# Reshaping a nanobody against ribosomal protein uL22

The surface this nanobody covers is mostly one side of a helix, where aromatic and charged side chains flank a polar stretch of asparagine and serine. Neighboring strands and loops complete the patch. It belongs to the large ribosomal subunit protein uL22 of Caenorhabditis elegans.

Target sequence: MTKVHYSRAPENSTKSCKARGSDLRVHFKNTHEAAMALRGMPLRRAQAFLNHVKEHKEIVPFRRFHGGIGRAAQTKQWNTTQGRWPVKSADFLLDLLKNAESNAEYKGLDVDHLVIEHINVQRAAKLRRRTYRAHGRINPYMSSPCHIEVILAEKEDVVSKPTDDAAPKVKKESKRKQRRQLARGEF

Starting nanobody, 121 residues: QVQLVESGGGLVQAGGSLRLSCAASGFTFDIYSMGWYRQAPGKQRELVAAISRLGIENYADFVKGRFTISRGNAKNTVYLQMNSLSVEDTAVYYCATGSKKTYNFLKMEYWGQGTQVTVSS

Predicted structure:
Amino acid sequence: MTKVHYSRAPENSTKSCKARGSDLRVHFKNTHEAAMALRGMPLRRAQAFLNHVKEHKEIVPFRRFHGGIGRAAQTKQWNTTQGRWPVKSADFLLDLLKNAESNAEYKGLDVDHLVIEHINVQRAAKLRRRTYRAHGRINPYMSSPCHIEVILAEKEDVVSKPTDDAAPKVKKESKRKQRRQLARGEF
Amino acid sequence: QVQLVESGGGLVQAGGSLRLSCAASGFTFDIYSMGWYRQAPGKQRELVAAISRLGIENYADFVKGRFTISRGNAKNTVYLQMNSLSVEDTAVYYCATGSKKTYNFLKMEYWGQGTQVTVSS
Repeated sequence: MTKVHYSRAPENSTKSCKARGSDLRVHFKNTHEAAMALRGMPLRRAQAFLNHVKEHKEIVPFRRFHGGIGRAAQTKQWNTTQGRWPVKSADFLLDLLKNAESNAEYKGLDVDHLVIEHINVQRAAKLRRRTYRAHGRINPYMSSPCHIEVILAEKEDVVSKPTDDAAPKVKKESKRKQRRQLARGEF
Repeated sequence: QVQLVESGGGLVQAGGSLRLSCAASGFTFDIYSMGWYRQAPGKQRELVAAISRLGIENYADFVKGRFTISRGNAKNTVYLQMNSLSVEDTAVYYCATGSKKTYNFLKMEYWGQGTQVTVSS
């Protein structure tokens, strides 16, 4: 009895979890734009969004790396005109979020209340790859890999319970005072 | 038929290093997440490290940067480089894999036989 209740309460004081990928073979610019769209999203919405991006049902707005990118109607939900559907970047970010979800589940966090508190994409050292093309010729080949990291935090309910903090508002004196204030500051 | 075969375990002195390998067969390796778990006598099996199909790495808190998981998809092999070993790292180390549809290192479906790692002081 005591073990179950007390050990859980102190152990849950930190309500976050992390995930990181290093030297990932996915293009930095596309991944950066997709990750920026995820900031502040609930985990479940972010996962749905990325799956919709892979299906071209939702678009990633390109706000920083948008040179030469055409316009798209789907960007209206983002109040912008340019965007793309970086399927590979979405797949890597989904993998990152699933890893973070598993960590949260292991720590006993409520995964349905997780929000993306932090997500960051950094450039990684470029990899020089040698590939044969044109029947045996070797050409230097460079990529723009990245590091990605995410912090999920369990968001306590934002809705105040009526029985906790709402009780004082039923006093009649407060209602009269509020009516007077509203009448004076109504502009 | 899915098979996971660990190797590279053995006896090592404290402060030493070991590299564990897990050879996988009987499934399409490069679309599965892989993990390393350990179990000391009298203790529950615990996660050490996991790596997703796309290379996202996860480590248990007790690893403290001493271990590195990696995968070689061309060789169907997952690795665990263990550095700065201590007596508390003594355990049987297991390679595991999960479902291709979900990454969840809490729901591994297939396990290897394990390889013994013993750290002497």

None of these binders has been made or tested, so every structure and outcome is computed. Residues are numbered sequentially along each chain, without an antibody numbering scheme. Each variant is built on the best design so far, called the reference, and compared with it.

## 1. L54→R

In the binder's CDR2 loop, L54 rests against target F92 and D95. Swapping it for arginine leaves predicted binding about where it was.

R54 touches the same two residues, probably because its long stem can stand in for leucine. Its charge brings no evident benefit despite the acidic neighbor, and the starting design remains the reference.

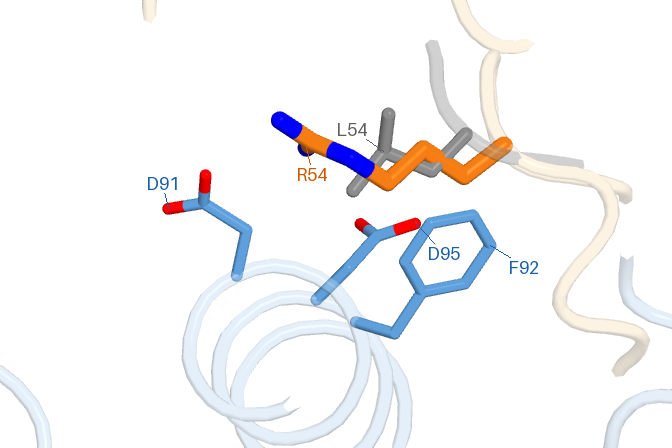
L54→R beside target D91, F92 and D95, with the old side chain gray, the new one orange and target residues blue. Here and below, any dashes link polar atoms that lie close in one sampled model; the description keeps to bonds found in a majority of the models.

## 2. L54→W

The same leucine, lying against target F92 and D95, now becomes tryptophan. This mutation is expected to lower affinity.

The variant has no reliable modelled placement, so its contacts cannot be read. A broad, rigid ring may fit poorly where a flexible chain is tolerated. Leucine stays.

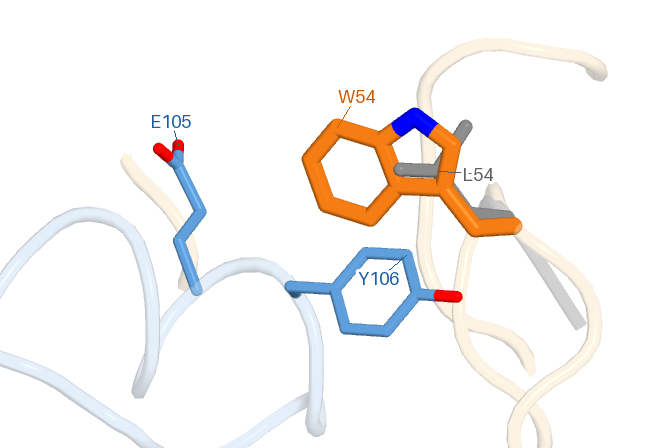
L54→W with target E105 and Y106, the old binder overlaid on the new pose.

## 3. L54→Y and I56→D

Tyrosine replaces binder L54 beside target F92 and D95, while aspartate replaces I56, which nestles among target L24, D95, L96, N99 and I148. The resulting binder is predicted to be looser than the reference.

Its position on the target is uncertain. Putting a negative charge into a largely hydrophobic site beside target D95 is plausibly costly, but the tyrosine could also be responsible. Neither is kept.

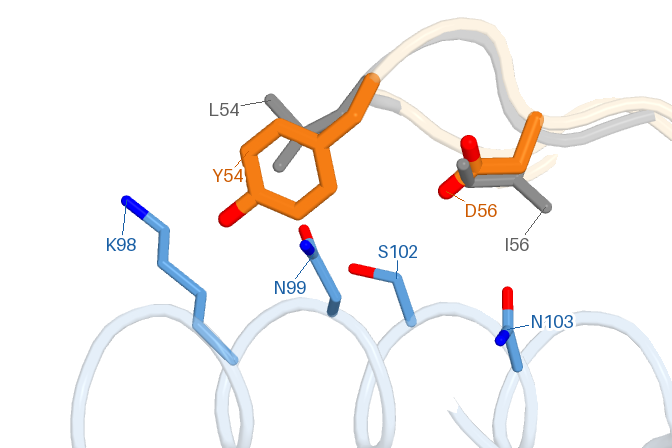
I56→D and L54→Y with target K98, N99, S102 and N103, the old binder overlaid on the new pose.

## 4. L54→H and N104→R

Histidine takes over from binder L54 at target F92 and D95. In CDR3, arginine replaces N104, which only grazes target S102 and E105. Next to the reference, this variant is predicted to bind worse.

No dependable pose emerges. Another ring at position 54 may be the trouble, though the two mutations cannot be separated, and both are dropped.

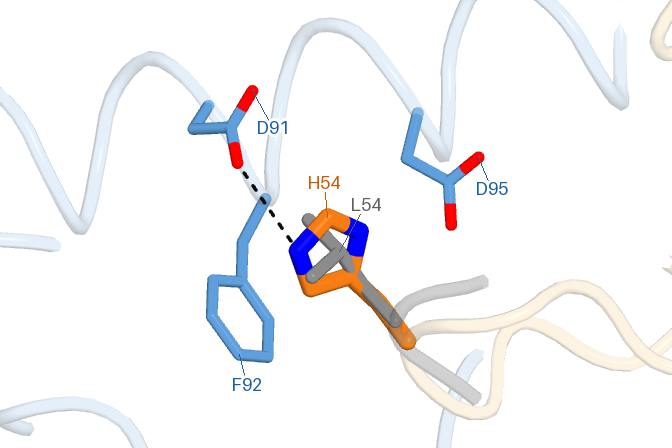
L54→H beside target D91, F92 and D95.

## 5. L54→G and E57→W

Glycine removes the binder side chain that meets target F92 and D95, and tryptophan replaces E57, which brushes target R20 and N99. Adding both should weaken predicted binding.

The modelled complex is too uncertain to interpret. Lost packing, a floppier CDR2 or the new bulk could each contribute. The reference is unchanged.

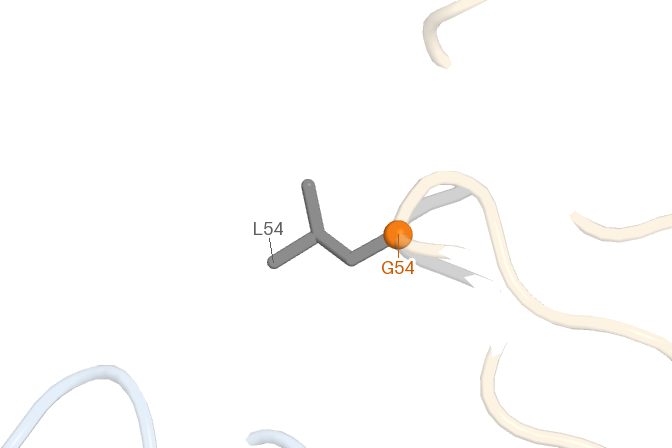
L54→G, the old binder overlaid on the new pose, with no target residue near enough to draw.

## 6. L54→R and F105→L

Arginine again replaces binder L54 at target F92 and D95, now with leucine for CDR3's F105, which lies against target S102, N103 and Y106. With this pair, predicted binding improves.

Both positions keep their partners, and L105 adds a backbone hydrogen bond to target S102. Binder Y103 also settles against that serine. Since L54→R alone changes little, the gain probably comes from F105→L or the combination: a smaller hydrophobic side chain may let the loop sit more snugly on the helix. This variant becomes the reference.

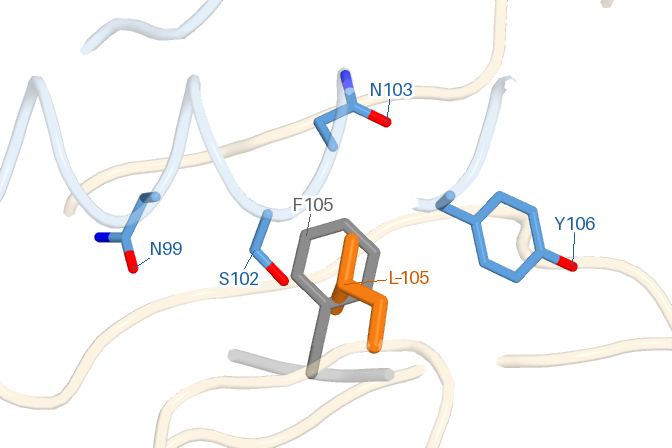
F105→L among target N99, S102, N103 and Y106.

## 7. K100→R and N104→R

Two CDR3 residues become arginine: K100, which has no lasting target contact, and N104, which skims target S102. These mutations are expected to lower affinity sharply.

The binder finds no convincing placement, and the pair is discarded. Both variants containing R104 have now fared poorly, which casts suspicion on it, although neither tests it alone.

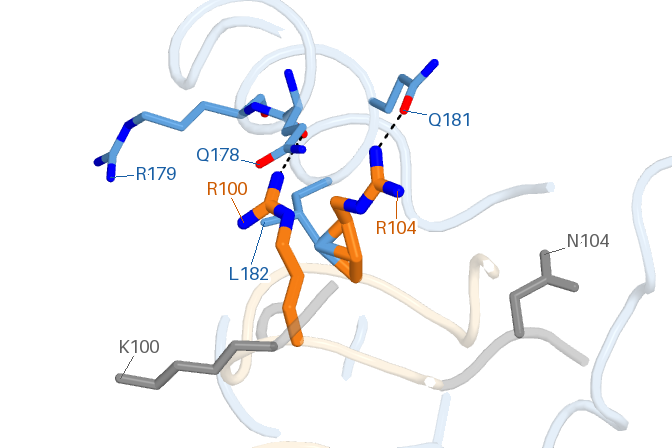
N104→R and K100→R with target Q178, R179, Q181 and L182, the old binder overlaid on the new pose.

## 8. K101→P and L105→V

Binder K101 lightly touches target K98, while L105 contacts target S102, N103 and Y106 and makes a backbone hydrogen bond to S102. With proline and valine in their places, the binder is predicted to be looser than the reference.

P101 makes no stable contact, and V105 shifts to target K98 and S102. Binder R54 gains a salt bridge to target D91, and binder L106 a backbone hydrogen bond to S102, but binder N58 and Y103 lose their packing against target N103 and N99, respectively. Proline's rigidity, valine's shorter reach or both may reseat CDR3. Neither is carried forward.

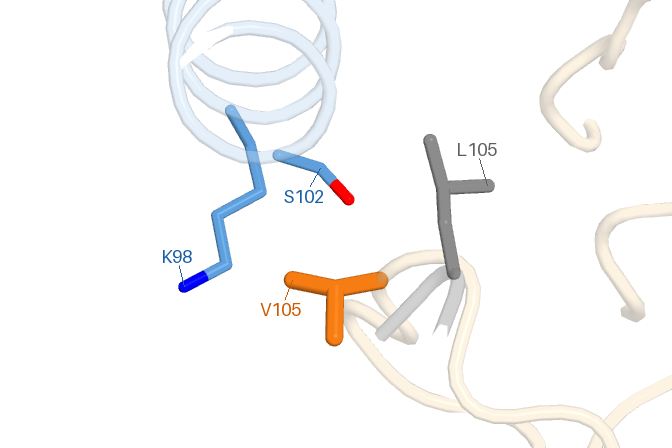
L105→V with target K98 and S102, the old binder overlaid on the new pose.

## 9. S52→T and I56→Y

In the reference, binder S52 hydrogen-bonds to target D95, and I56 fits among target R20, L96, N99 and I148. The variant with threonine and tyrosine here is predicted to bind far worse.

There is no trustworthy pose to inspect. Both mutations add bulk at close contacts, so crowding is a reasonable guess. S52 and I56 stay.

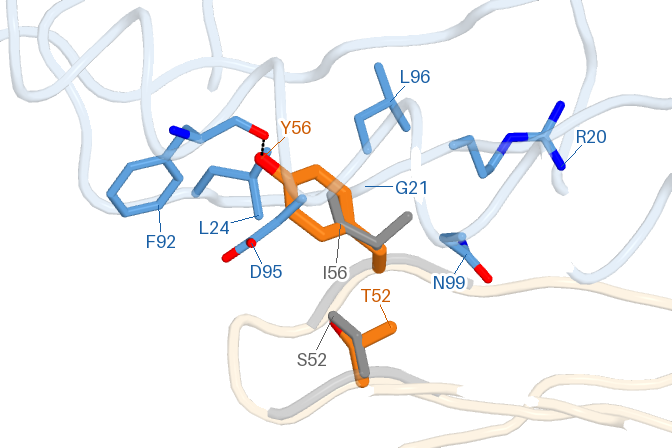
I56→Y and S52→T with target R20, G21, L24, F92, D95, L96 and N99.

## 10. F29→S and S99→N

Neither F29 in the binder's CDR1 nor S99 in its CDR3 touches the target consistently. Changing them to serine and asparagine should make predicted binding tighter.

The new residues make no steady contact either. Elsewhere, binder Y32 gains a hydrogen bond to target D95, while binder I56 loses its packing against target R20. An indirect adjustment of the loops may explain the gain, though neither mutation can be singled out. Both enter the reference.

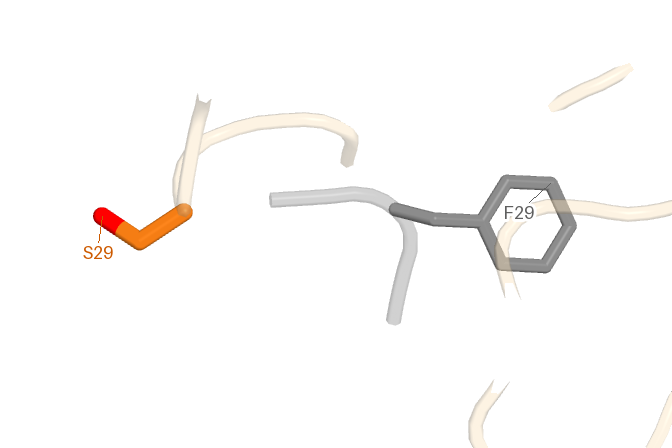
F29→S, the old binder overlaid on the new pose, with no target residue near enough to draw.

## 11. R54→F

Binder R54, lying across target F92 and D95, becomes phenylalanine. The consequence is a large drop in predicted binding.

The complex cannot be modelled with confidence. Pairing a ring with target F92 might look attractive, but this result and the tryptophan variant suggest that the site prefers a flexible, nonaromatic chain. Arginine is retained.

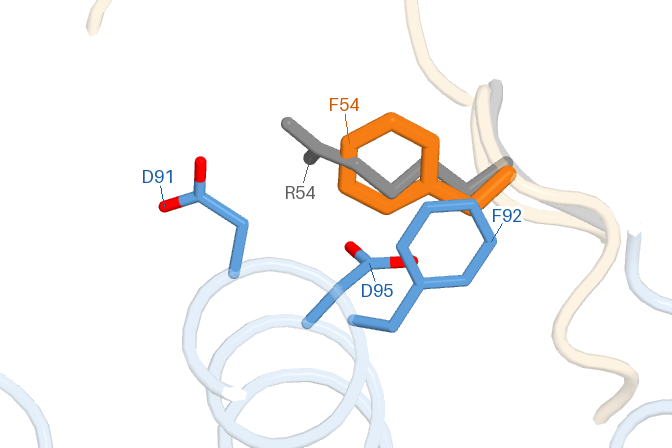
R54→F beside target D91, F92 and D95.

## 12. N104→H

Histidine replaces binder N104, which makes only glancing contact with target S102. The mutation is expected to reduce affinity.

H104 forms a backbone hydrogen bond to target S102 and another hydrogen bond to E105, while binder R54 gains a salt bridge to target D91. However, binder Y32 and Y103 lose their hydrogen bonds to target D95 and N99, and binder N58 comes off target N103. Those losses may outweigh the gains. The reference keeps N104.

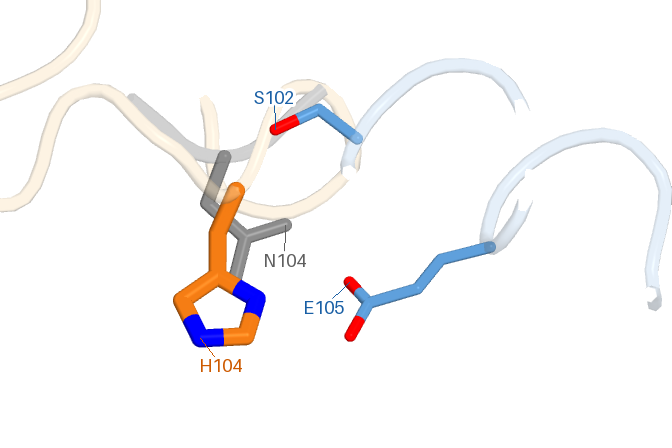
N104→H beside target S102 and E105.

## 13. I31→P and N104→K

Proline replaces CDR1's I31, which has no persistent target contact, and lysine replaces binder N104 at the edge of target S102. The binder is predicted to be on par with the reference.

P31 stays out of the interface, K104 forms a salt bridge with target E105, and binder E57 leans on target R20. Charge pairs near water often yield little net energy, which may apply here, although the proline could mask a benefit. Neither mutation is adopted.

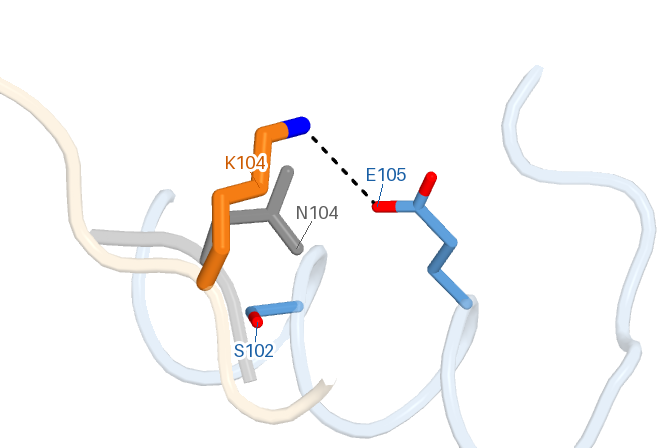
N104→K beside target S102 and E105.

## 14. S33→L and L105→V

Binder S33, with no regular target partner, becomes leucine. L105, which meets target S102, N103 and Y106, becomes valine. Next to the reference, this variant is predicted to bind about equally well.

L33 just reaches target N99. V105 keeps the backbone hydrogen bond and the packing against target S102 and Y106, so valine seems tolerable in this setting. Binder R54 gains a salt bridge to target D91 while binder Y32 and Y103 lose hydrogen bonds, perhaps an even trade. The reference stands.

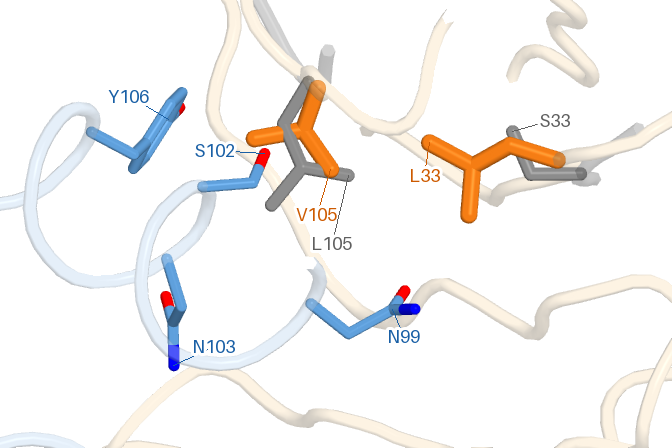
L105→V and S33→L with target N99, S102, N103 and Y106.

## 15. G55→R

In CDR2, G55 loosely borders target R20, G21, S22 and L24. Adding an arginine side chain here is expected to make binding tighter.

R55 merely brushes target R20, G21 and S22, so the contacts do not explain the improvement. The mutation is kept.

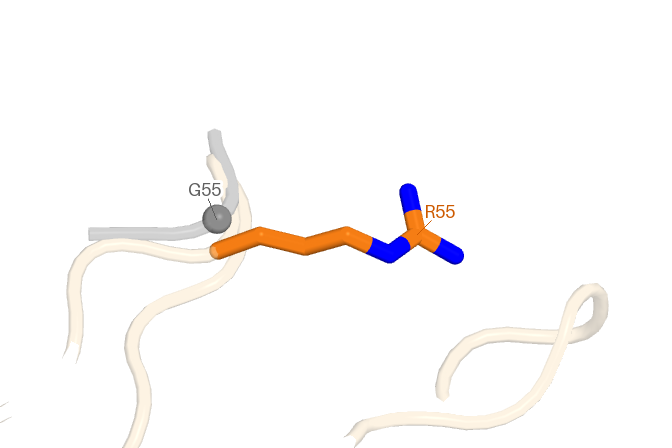
G55→R, with no target residue near enough to draw.

## The resulting design

Variant 15 is the best overall, carrying F29→S, L54→R, G55→R, S99→N and F105→L. It is predicted to bind far better than the starting nanobody, with moderate confidence in the modelled interface.

Final sequence: QVQLVESGGGLVQAGGSLRLSCAASGFTSDIYSMGWYRQAPGKQRELVAAISRRRIENYADFVKGRFTISRGNAKNTVYLQMNSLSVEDTAVYYCATGNKKTYNLLKMEYWGQGTQVTVSS

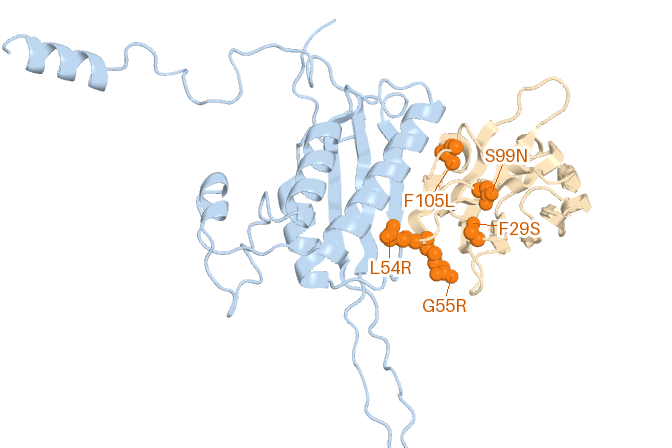
The whole final complex, with the target pale blue, the binder pale orange and side chains that differ from the start as orange spheres.

## What this target wants from a binder

The predictions favor a binder that grips the helix with both CDR2 and CDR3. Target D95 gathers hydrogen bonds from binder Y32 and S52 and a salt bridge from R54, which also lies against target F92. Position 54 suits a flexible chain such as arginine or leucine. Hydrophobic I56 fits against target R20, L96 and N99, while its neighbor E57 pairs with target R20 through both charge and backbone. Binder N58 covers target N99 and N103.

Farther along, the models favor hydrophobic packing with backbone hydrogen bonds. Binder Y103 lies over target K98, N99 and S102, and both it and L105 bond to that serine. Target Y106 is surrounded by binder L105, L106 and the framework's Y37 and L47, while framework D61 pairs with target K107. Binder R55 and the S29/N99 pair are also favored, despite little or no direct contact.

The predictions argue against aromatic rings at binder position 54 and histidine at 104. More tentatively, because the evidence comes from paired mutations, they discourage charge or extra bulk at 56 and arginine at 104. They give little reward for a new salt bridge when existing hydrogen bonds to the helix are lost along the way.